A catalytic cysteine, which this enzyme family uses to reduce peroxides, marked the site on the target, a thioredoxin-dependent peroxiredoxin. An 81-residue minibinder laid two helices against the surface around it.

Target sequence: MAVDSWRLVTKGSVPPNFTLKDQNGRPVSLNKFKGKPVVVYFYPADETPGCTKQACAFRDSYEKFKKAGAEVLGISGDDTASHKAFAQKYRLPFTLLSDEGNRVRKEWGVPGDLFGTLPGRQTYVLDKNGVVQYIYNNQFQPEKHIGETLKILQGL

Starting binder: PSLAELRAEEREILRQLPESVRLQKLGAAIFREFMRLYGGRSPEIGDSIEAFFRDLQIFHVQWRERLRRKLPRVREMIRRQ

Predicted starting complex, target first:
Amino acid sequence: MAVDSWRLVTKGSVPPNFTLKDQNGRPVSLNKFKGKPVVVYFYPADETPGCTKQACAFRDSYEKFKKAGAEVLGISGDDTASHKAFAQKYRLPFTLLSDEGNRVRKEWGVPGDLFGTLPGRQTYVLDKNGVVQYIYNNQFQPEKHIGETLKILQGL
Amino acid sequence: PSLAELRAEEREILRQLPESVRLQKLGAAIFREFMRLYGGRSPEIGDSIEAFFRDLQIFHVQWRERLRRKLPRVREMIRRQ
């Protein structure tokens, strides 16, 4: 097995494209966001306390992401019905994408936590050309993903 | 979906159920060791370990719940083929 099949996405790379369904069942492709910055954040699951805290922090700062011209995409292995319920319950204004089977997560090389006992929590900032400018991993302080990504977006 | 795709989906569900149990048990063991070693060093450290473990437990319960709901639907679809 070639090493790069499990370590595809690093700073300075262009990630593999994907097409995943959003919470309304509509297909969303990553490459359609060329021309604007994109925040892609992988999180373990809908409605766990940590994932709810992270999603609500993105919601509460969403106007700052919009002002930066950025798209925010949250990705987990949950299905579209779960994402729709999660987005409705917490009034999430951004896109949640269903990566059932965790294929995109694996292709991007998002590390699992505690020997794979929980899917990892990792956020990527892509520039207008789809190039990864920043990768942030923090499972224990989910809310810090928001501030870290905003700092990067403001410097693009 | 094809019969082959449905049978593959059934096999994957049946593989994932015991895997979730195994990973949850491993996580619980790691949690107990982290709490023994670090949980009393400060309230912040203890709280962080407990919150992470709570997320892990909820994740596995939810994962298995979805699989258990999905399995009979897949089996019914196989039966109707």
């Amino acid at each position: 097995m070639a090493v790069d099949s499990w370590r595809l996405v690093t700073k300075g790379s262009v990630p593999p494209n994907f097409t995943l369904k959003d919470q309304n069942g509509r297909p969303v492709s990553l490459n359609k966001f060329k021309g604007k910055p994109v925040v892609v954040y992988f999180y373990p699951a809908d409605e766990t306390p940590g994932c709810t805290k992270q999603a609500c922090a993105f919601r509460d700062s969403y106007e700052k992401f919009k002002k930066a011209g950025a798209e925010v995409l949250g990705i987990s292995g949950d299905d579209t019905a779960s994402h729709k319920a999660f987005a409705q319950k917490y009034r999430l204004p951004f896109t949640l994408l269903s990566d059932e089977g965790n294929r995109v997560r694996k292709e991007w090389g998002v590390p699992g936590d505690l020997f794979g006992t929980l899917p990892g929590r990792q956020t990527y900032v892509l520039d207008k050309n789809g190039v990864v400018q920043y990768i942030y991993n923090n499972q224990f302080q989910p809310e810090k993903h928001i501030g870290e990504t905003l700092k990067i977006l403001q410097g693009l | 979906p094809s019969l082959a795709e449905l049978r593959a989906e059934e096999r994957e569900i049946l593989r994932q159920l015991p895997e979730s149990v195994r990973l949850q048990k491993l996580g619980a063991a790691i949690f107990r060791e982290f709490m023994r070693l670090y949980g009393g060093r400060s309230p912040e450290i203890g709280d962080s370990i407990e919150a992470f473990f709570r997320d892990l437990q909820i994740f596995h319960v939810q994962w298995r719940e979805r699989l258990r709901r999905k399995l009979p639907r897949v089996r019914e679809m196989i039966r109707r083929q």

All structures and binding effects were computed, and none was measured. Each design was made from the running best, initially the starting binder, and replacements always refer to binder residues.

## Design 1

The first design combined p.Asp55Pro and p.His60Met. Asp55 had touched target Thr48, hydrogen-bonded to the Gly50 backbone and formed a salt bridge with Arg121, while His60 had hydrogen-bonded to the target's Thr117 backbone. Against the running best, the variant lost heavily on predicted affinity. No reliable pose emerged. Lost polar bonds or a proline-distorted helix could have been responsible.

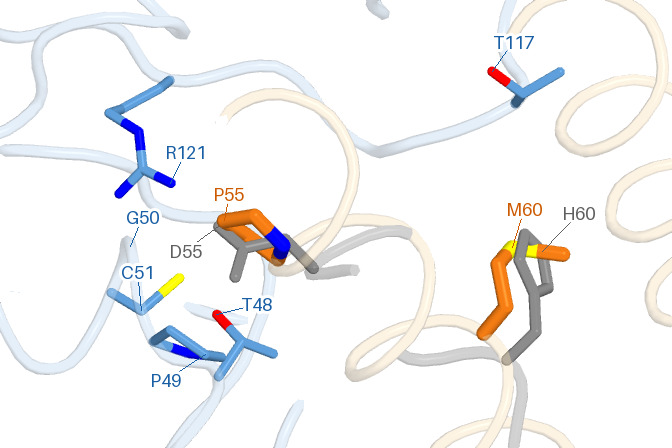
The replacements p.Asp55Pro and p.His60Met overlaid on the earlier pose, with old side chains gray, new ones orange and target residues, including Thr117 and Arg121, blue. Here and below, any dashes link polar atoms that lie close in one sampled model; the text follows the consensus of the predictions, so the two can differ.

## Design 2

The replacement p.Ala51Met lengthened a second-helix residue that had no consistent target contact. Put simply, it was predicted to make the binder stick far more tightly, and it was carried forward. Met51 lay against target Pro49, Gly50, Lys53 and Pro142, and binder Arg54 also reached that Pro49. The flexible, nonpolar chain probably covered surface beyond alanine's reach.

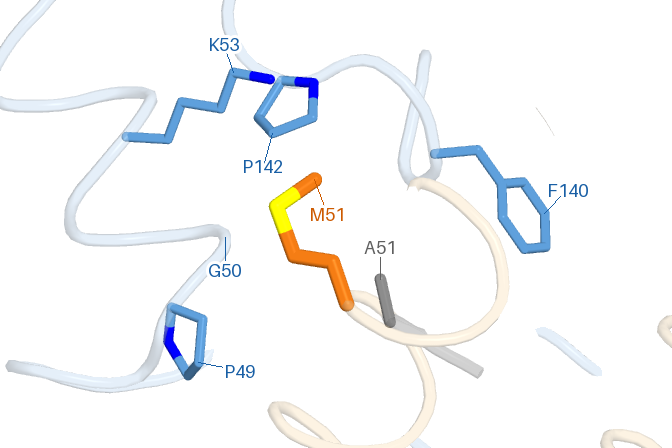
The p.Ala51Met site with target Pro49, Gly50, Lys53 and Pro142.

## Design 3

In the first helix, p.Phe31Leu replaced a ring that lacked a stable target contact. Modelled target engagement was comparable to that of the running best, which was retained. Leu31 reached target Leu114, and binder Ile49 met target Phe140, but these contacts brought no evident benefit.

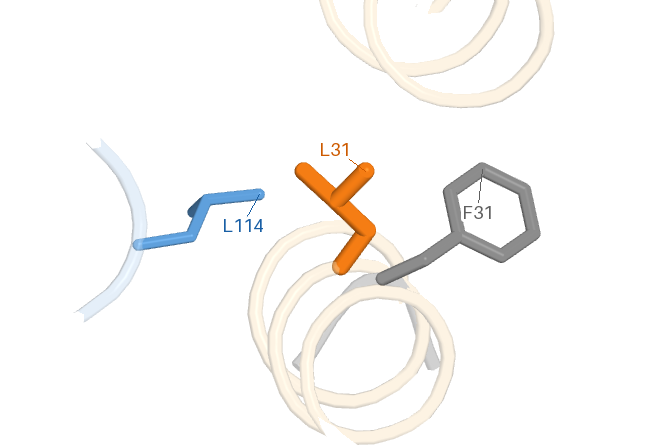
The p.Phe31Leu site beside target Leu114.

## Design 4

Alone, p.Asp55Ile removed the carboxylate bonded to target Thr48, Gly50 and Arg121. The variant fell far behind the running best on predicted affinity. It could not be placed with confidence, probably because isoleucine's side chain could neither accept hydrogen bonds nor balance arginine's charge.

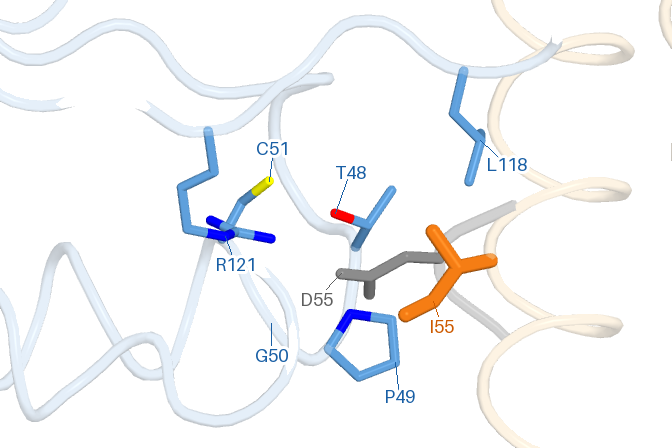
The p.Asp55Ile site with target Thr48, Gly50, Cys51 and Arg121.

## Design 5

With p.Phe34Met, a ring resting on target Leu114 and Phe140 became a flexible chain. The binder was expected to stick much as before, and the replacement was not kept. Met34 touched only Phe140, suggesting that this position's contact with Leu114 was dispensable.

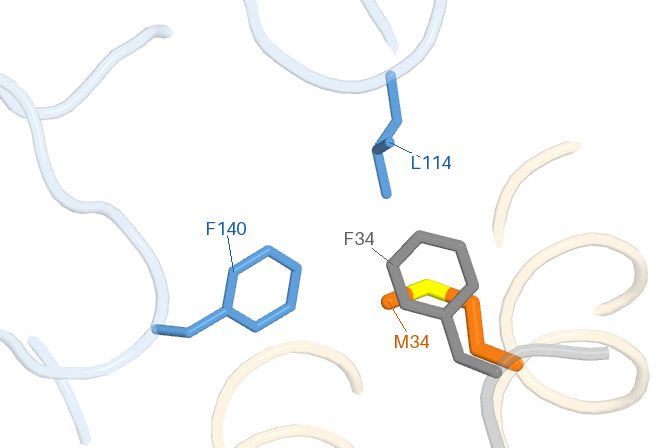
The p.Phe34Met site with target Leu114 and Phe140.

## Design 6

This design paired p.Asp55Tyr with p.Leu56Asp. The aspartate had bonded to target Thr48, Gly50 and Arg121, and the leucine had lain against target Thr117 and Leu118. Computed engagement was greatly reduced, and no dependable pose was found. Losing the salt bridge and putting a charge against nonpolar surface were both plausible causes.

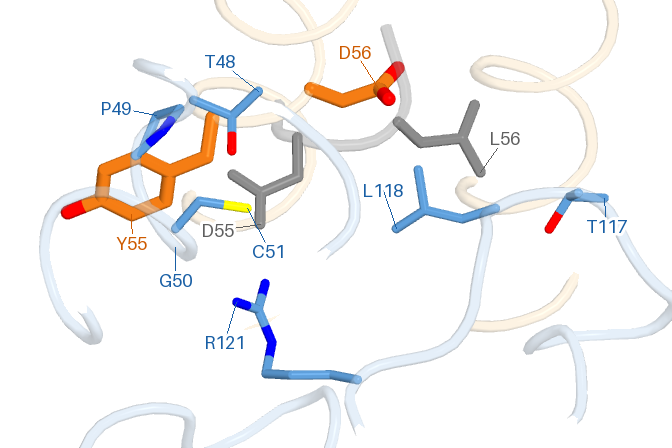
The replacements p.Asp55Tyr and p.Leu56Asp overlaid on the earlier pose, near target Thr48, Leu118 and Arg121.

## Design 7

The replacement p.Arg54Glu reversed the charge of a residue touching target Pro49. The variant roughly tied with the running best on predicted affinity and was set aside. Glu54 kept the proline contact, which probably depended on side-chain carbons more than on charge.

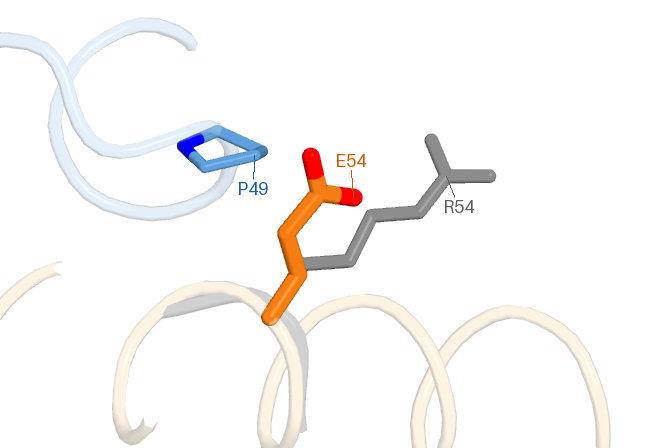
The p.Arg54Glu site beside target Pro49.

## Design 8

Here p.Phe52Asp accompanied p.Asp55Leu. Phe52 had contacted target Leu114, Leu118, Gln139 and Phe140, beside the aspartate's bonds to target Thr48, Gly50 and Arg121. The pair was predicted to make the binder stick far less tightly. Asp52 sat near the like charge of target Asp113, while Leu55 touched target Pro44, Thr48 and Leu118 without polar bonds. Both changes probably hurt. Binder Met51 also lost contacts, and a new salt bridge from binder Lys70 to target Glu100 did not compensate.

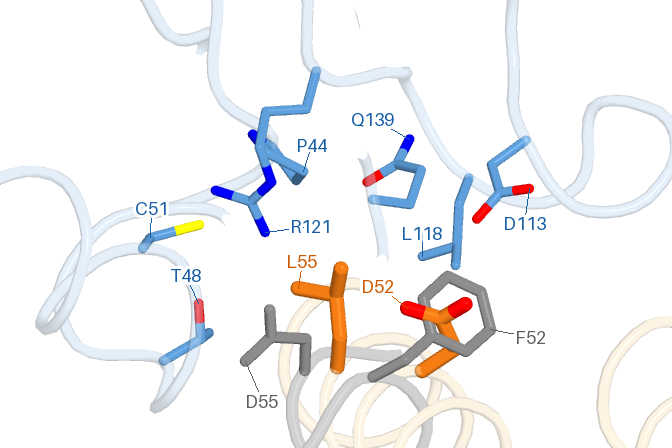
The p.Phe52Asp and p.Asp55Leu sites with target Thr48, Asp113 and Arg121.

## Design 9

Both p.Leu23Gln and p.His60Tyr altered partners of target Thr117: the leucine had touched it, and the histidine had bonded to its backbone. Modelled engagement dropped sharply. Gln23 hydrogen-bonded to target Thr117 and touched Phe115, but Tyr60 only grazed them, and binder Leu26 and Leu56 lost contact with that threonine. Histidine's bond may have helped seat this loop, though it was never tested alone.

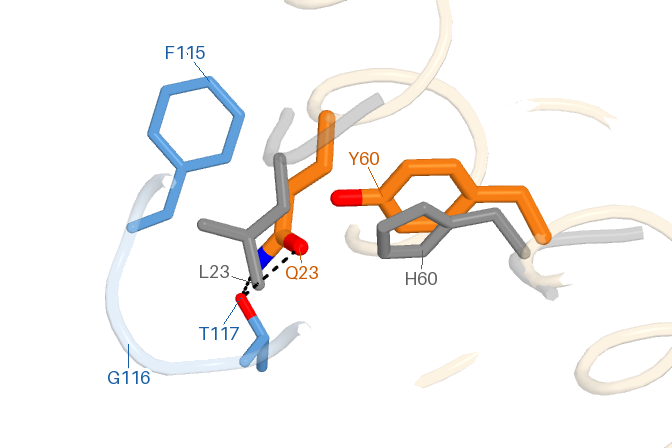
The p.Leu23Gln and p.His60Tyr sites with target Phe115, Gly116 and Thr117.

## Design 10

This design combined p.Phe34Tyr, p.Phe52Tyr and p.Asp55Pro. Both rings had contacted target Leu114 and Phe140, and the aspartate had held target Thr48, Gly50 and Arg121. Against the running best, the variant lost badly on predicted affinity. The pose shifted: Tyr34 met target Phe115, Tyr52 retained Leu114 and Phe140, and Pro55 merely brushed target Leu118. Losing the carboxylate may have sufficed, but the tyrosines' share was unresolved.

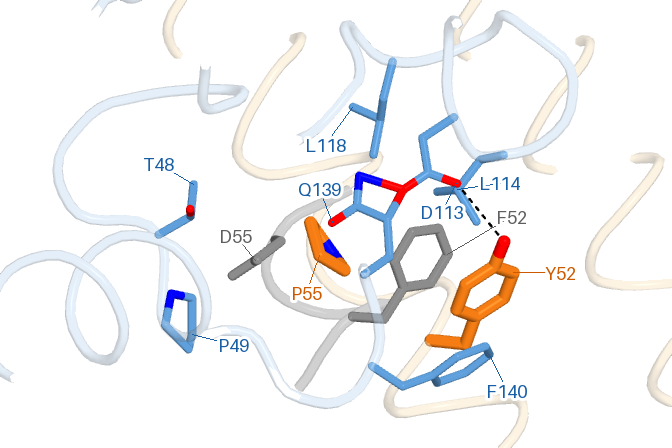
The p.Phe52Tyr and p.Asp55Pro sites with target Thr48, Leu114, Leu118 and Phe140.

## Design 11

Next, p.Phe34Tyr altered the ring against target Leu114 and Phe140, while p.Asp55Tyr replaced the partner of target Thr48, Gly50 and Arg121. The binder was expected to hold much more weakly. Its placement was uncertain, perhaps because a bulky neutral ring could not substitute for a compact anion.

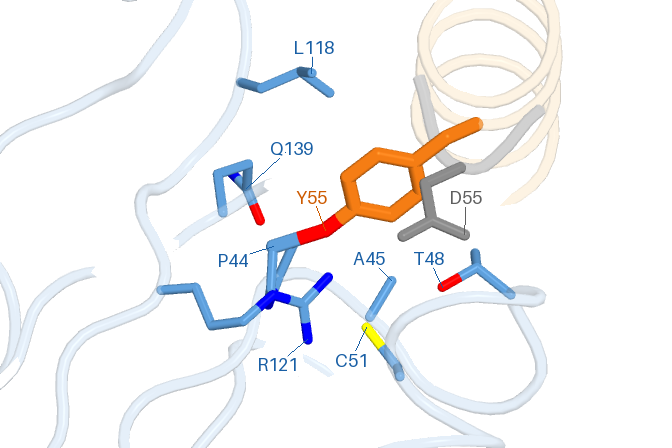
The p.Asp55Tyr site with target Thr48, Cys51 and Arg121.

## Design 12

The replacements p.Leu23Gln, p.Phe52Val and p.Gln62Lys came together. On the target, the leucine had touched Thr117, the phenylalanine had contacted Leu114, Leu118, Gln139 and Phe140, and the glutamine had skimmed Ala45, Asp46 and Asp78. Predicted engagement improved, making this the running best. Gln23 retained target Thr117, Val52 kept only Gln139 and Phe140, and Lys62 gained a hydrogen bond to the target's Asp46 backbone and a salt bridge with Asp78. Lysine's fit to this acidic patch was a plausible explanation, but no replacement was isolated.

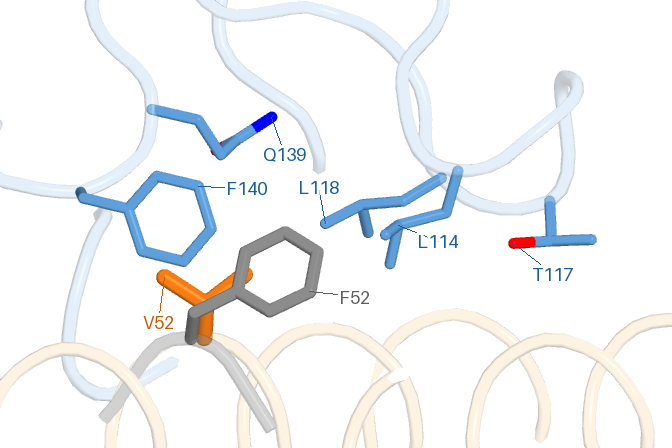
The p.Phe52Val site with target Leu114, Leu118, Gln139 and Phe140.

## Design 13

Here p.Gln23Leu restored leucine against target Thr117, and p.Phe31Leu replaced a ring that by now touched target Leu114 and Phe140. The variant beat the running best on predicted affinity, and both replacements were carried forward. Each leucine kept its predecessor's partners, so the contacts did not explain the gain.

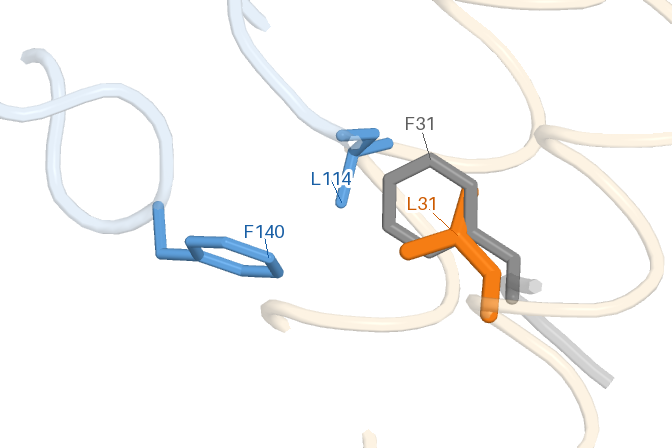
The p.Phe31Leu site with target Leu114 and Phe140.

## Design 14

This design joined p.Leu31Val, facing target Leu114 and Phe140, with p.Phe59Tyr, facing target Leu118 and Pro119. The binder was predicted to stick about as tightly as before, and neither was kept. Val31 lost Phe140, while Tyr59 retained both partners, presumably because the aromatic ring survived.

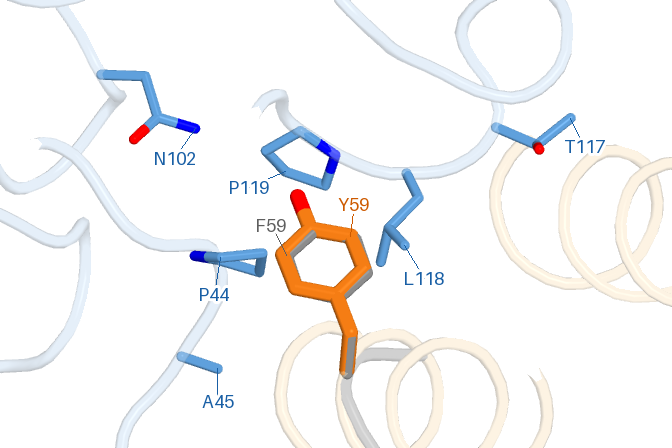
The p.Phe59Tyr site with target Ala45, Leu118 and Pro119.

## Design 15

The replacement p.Leu26Phe enlarged a side chain touching target Thr117. Computed engagement was comparable, so leucine stayed. Phe26 met the same threonine, its extra bulk apparently finding nothing more to cover.

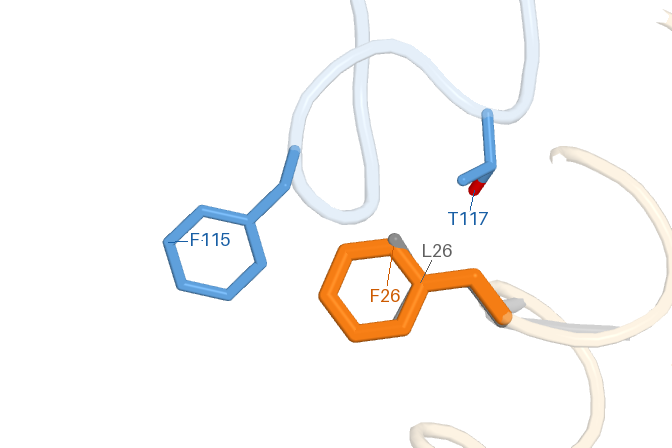
The p.Leu26Phe site with target Phe115 and Thr117.

## Design 16

This design combined p.Met51Trp, p.Asp55Met and p.Leu56Ser. On the target, the methionine had covered Pro49, Gly50, Phe140 and Pro142, the aspartate had bonded to Thr48, Gly50 and Arg121, and the leucine had touched Thr117 and Leu118. The variant trailed the running best by a wide margin on predicted affinity. Trp51 lost target Pro49, Met55 made contacts without polar bonds, and Ser56 scarcely reached target Leu118. Any of these losses could have contributed.

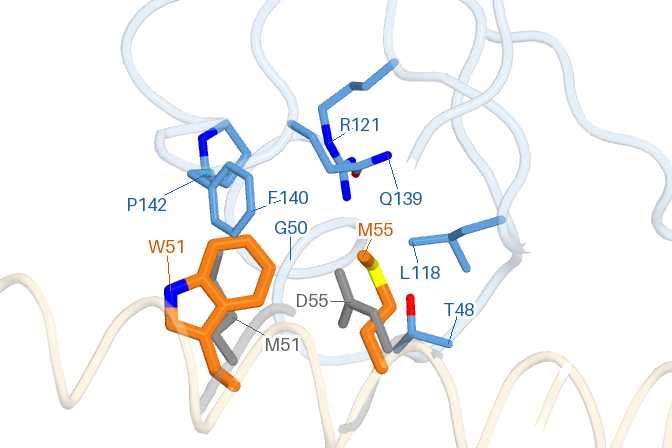
The p.Met51Trp and p.Asp55Met sites with target Gly50, Arg121 and Pro142.

## Design 17

With p.Leu56Tyr, a ring replaced the leucine lying against target Thr117 and Leu118. Put simply, the binder was predicted to stick far less tightly. Tyr56 kept both partners, so contacts alone did not explain the loss. Its size or polar hydroxyl may have fitted poorly.

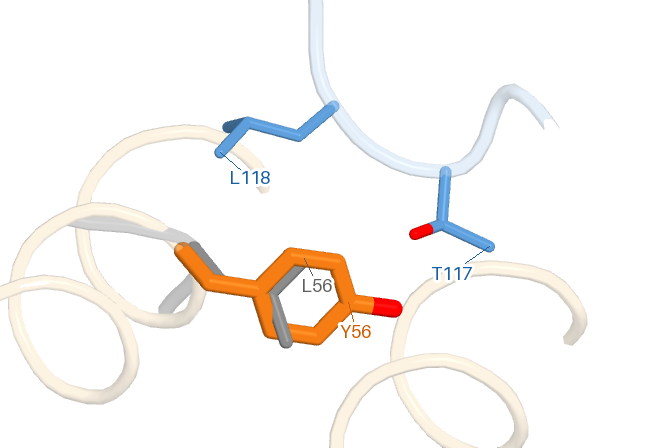
The p.Leu56Tyr site with target Thr117 and Leu118.

## What the predictions favored

Design 13 was the overall best, far ahead of the start in predicted binding. It carried p.Phe31Leu, p.Ala51Met, p.Phe52Val and p.Gln62Lys.

Final binder: PSLAELRAEEREILRQLPESVRLQKLGAAILREFMRLYGGRSPEIGDSIEMVFRDLQIFHVKWRERLRRKLPRVREMIRRQ

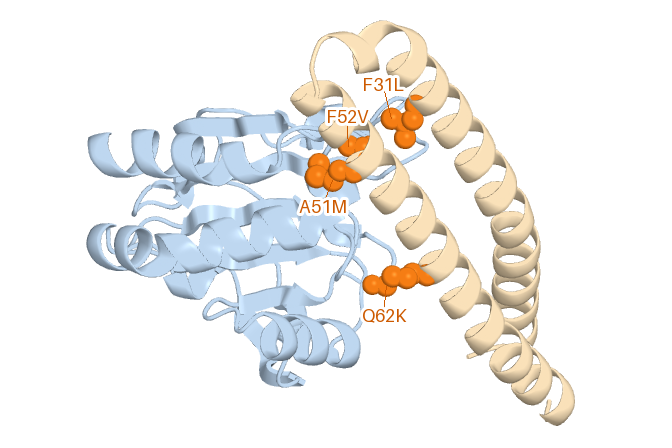
The final complex, with the target pale blue, the binder pale orange and side chains differing from the start as orange spheres.

The predictions favored an interface centered on the binder's second helix: aspartate at 55 for target Thr48, Gly50 and Arg121, methionine at 51 across target Pro49 and Pro142, and leucine at 56 against target Thr117 and Leu118. Support for histidine at 60, bonding to the target's Thr117 backbone, and lysine at 62, pairing with target Asp78, came only from combined replacements.

Nonpolar side chains suited binder positions 23, 26, 31, 34 and 52, with some latitude in size. Position 54 accepted either charge, and 59 either ring tested. The replacements to avoid were any loss of binder Asp55, tyrosine at 56 and, less certainly, small polar residues at 56 or an acid at 52 near target Asp113.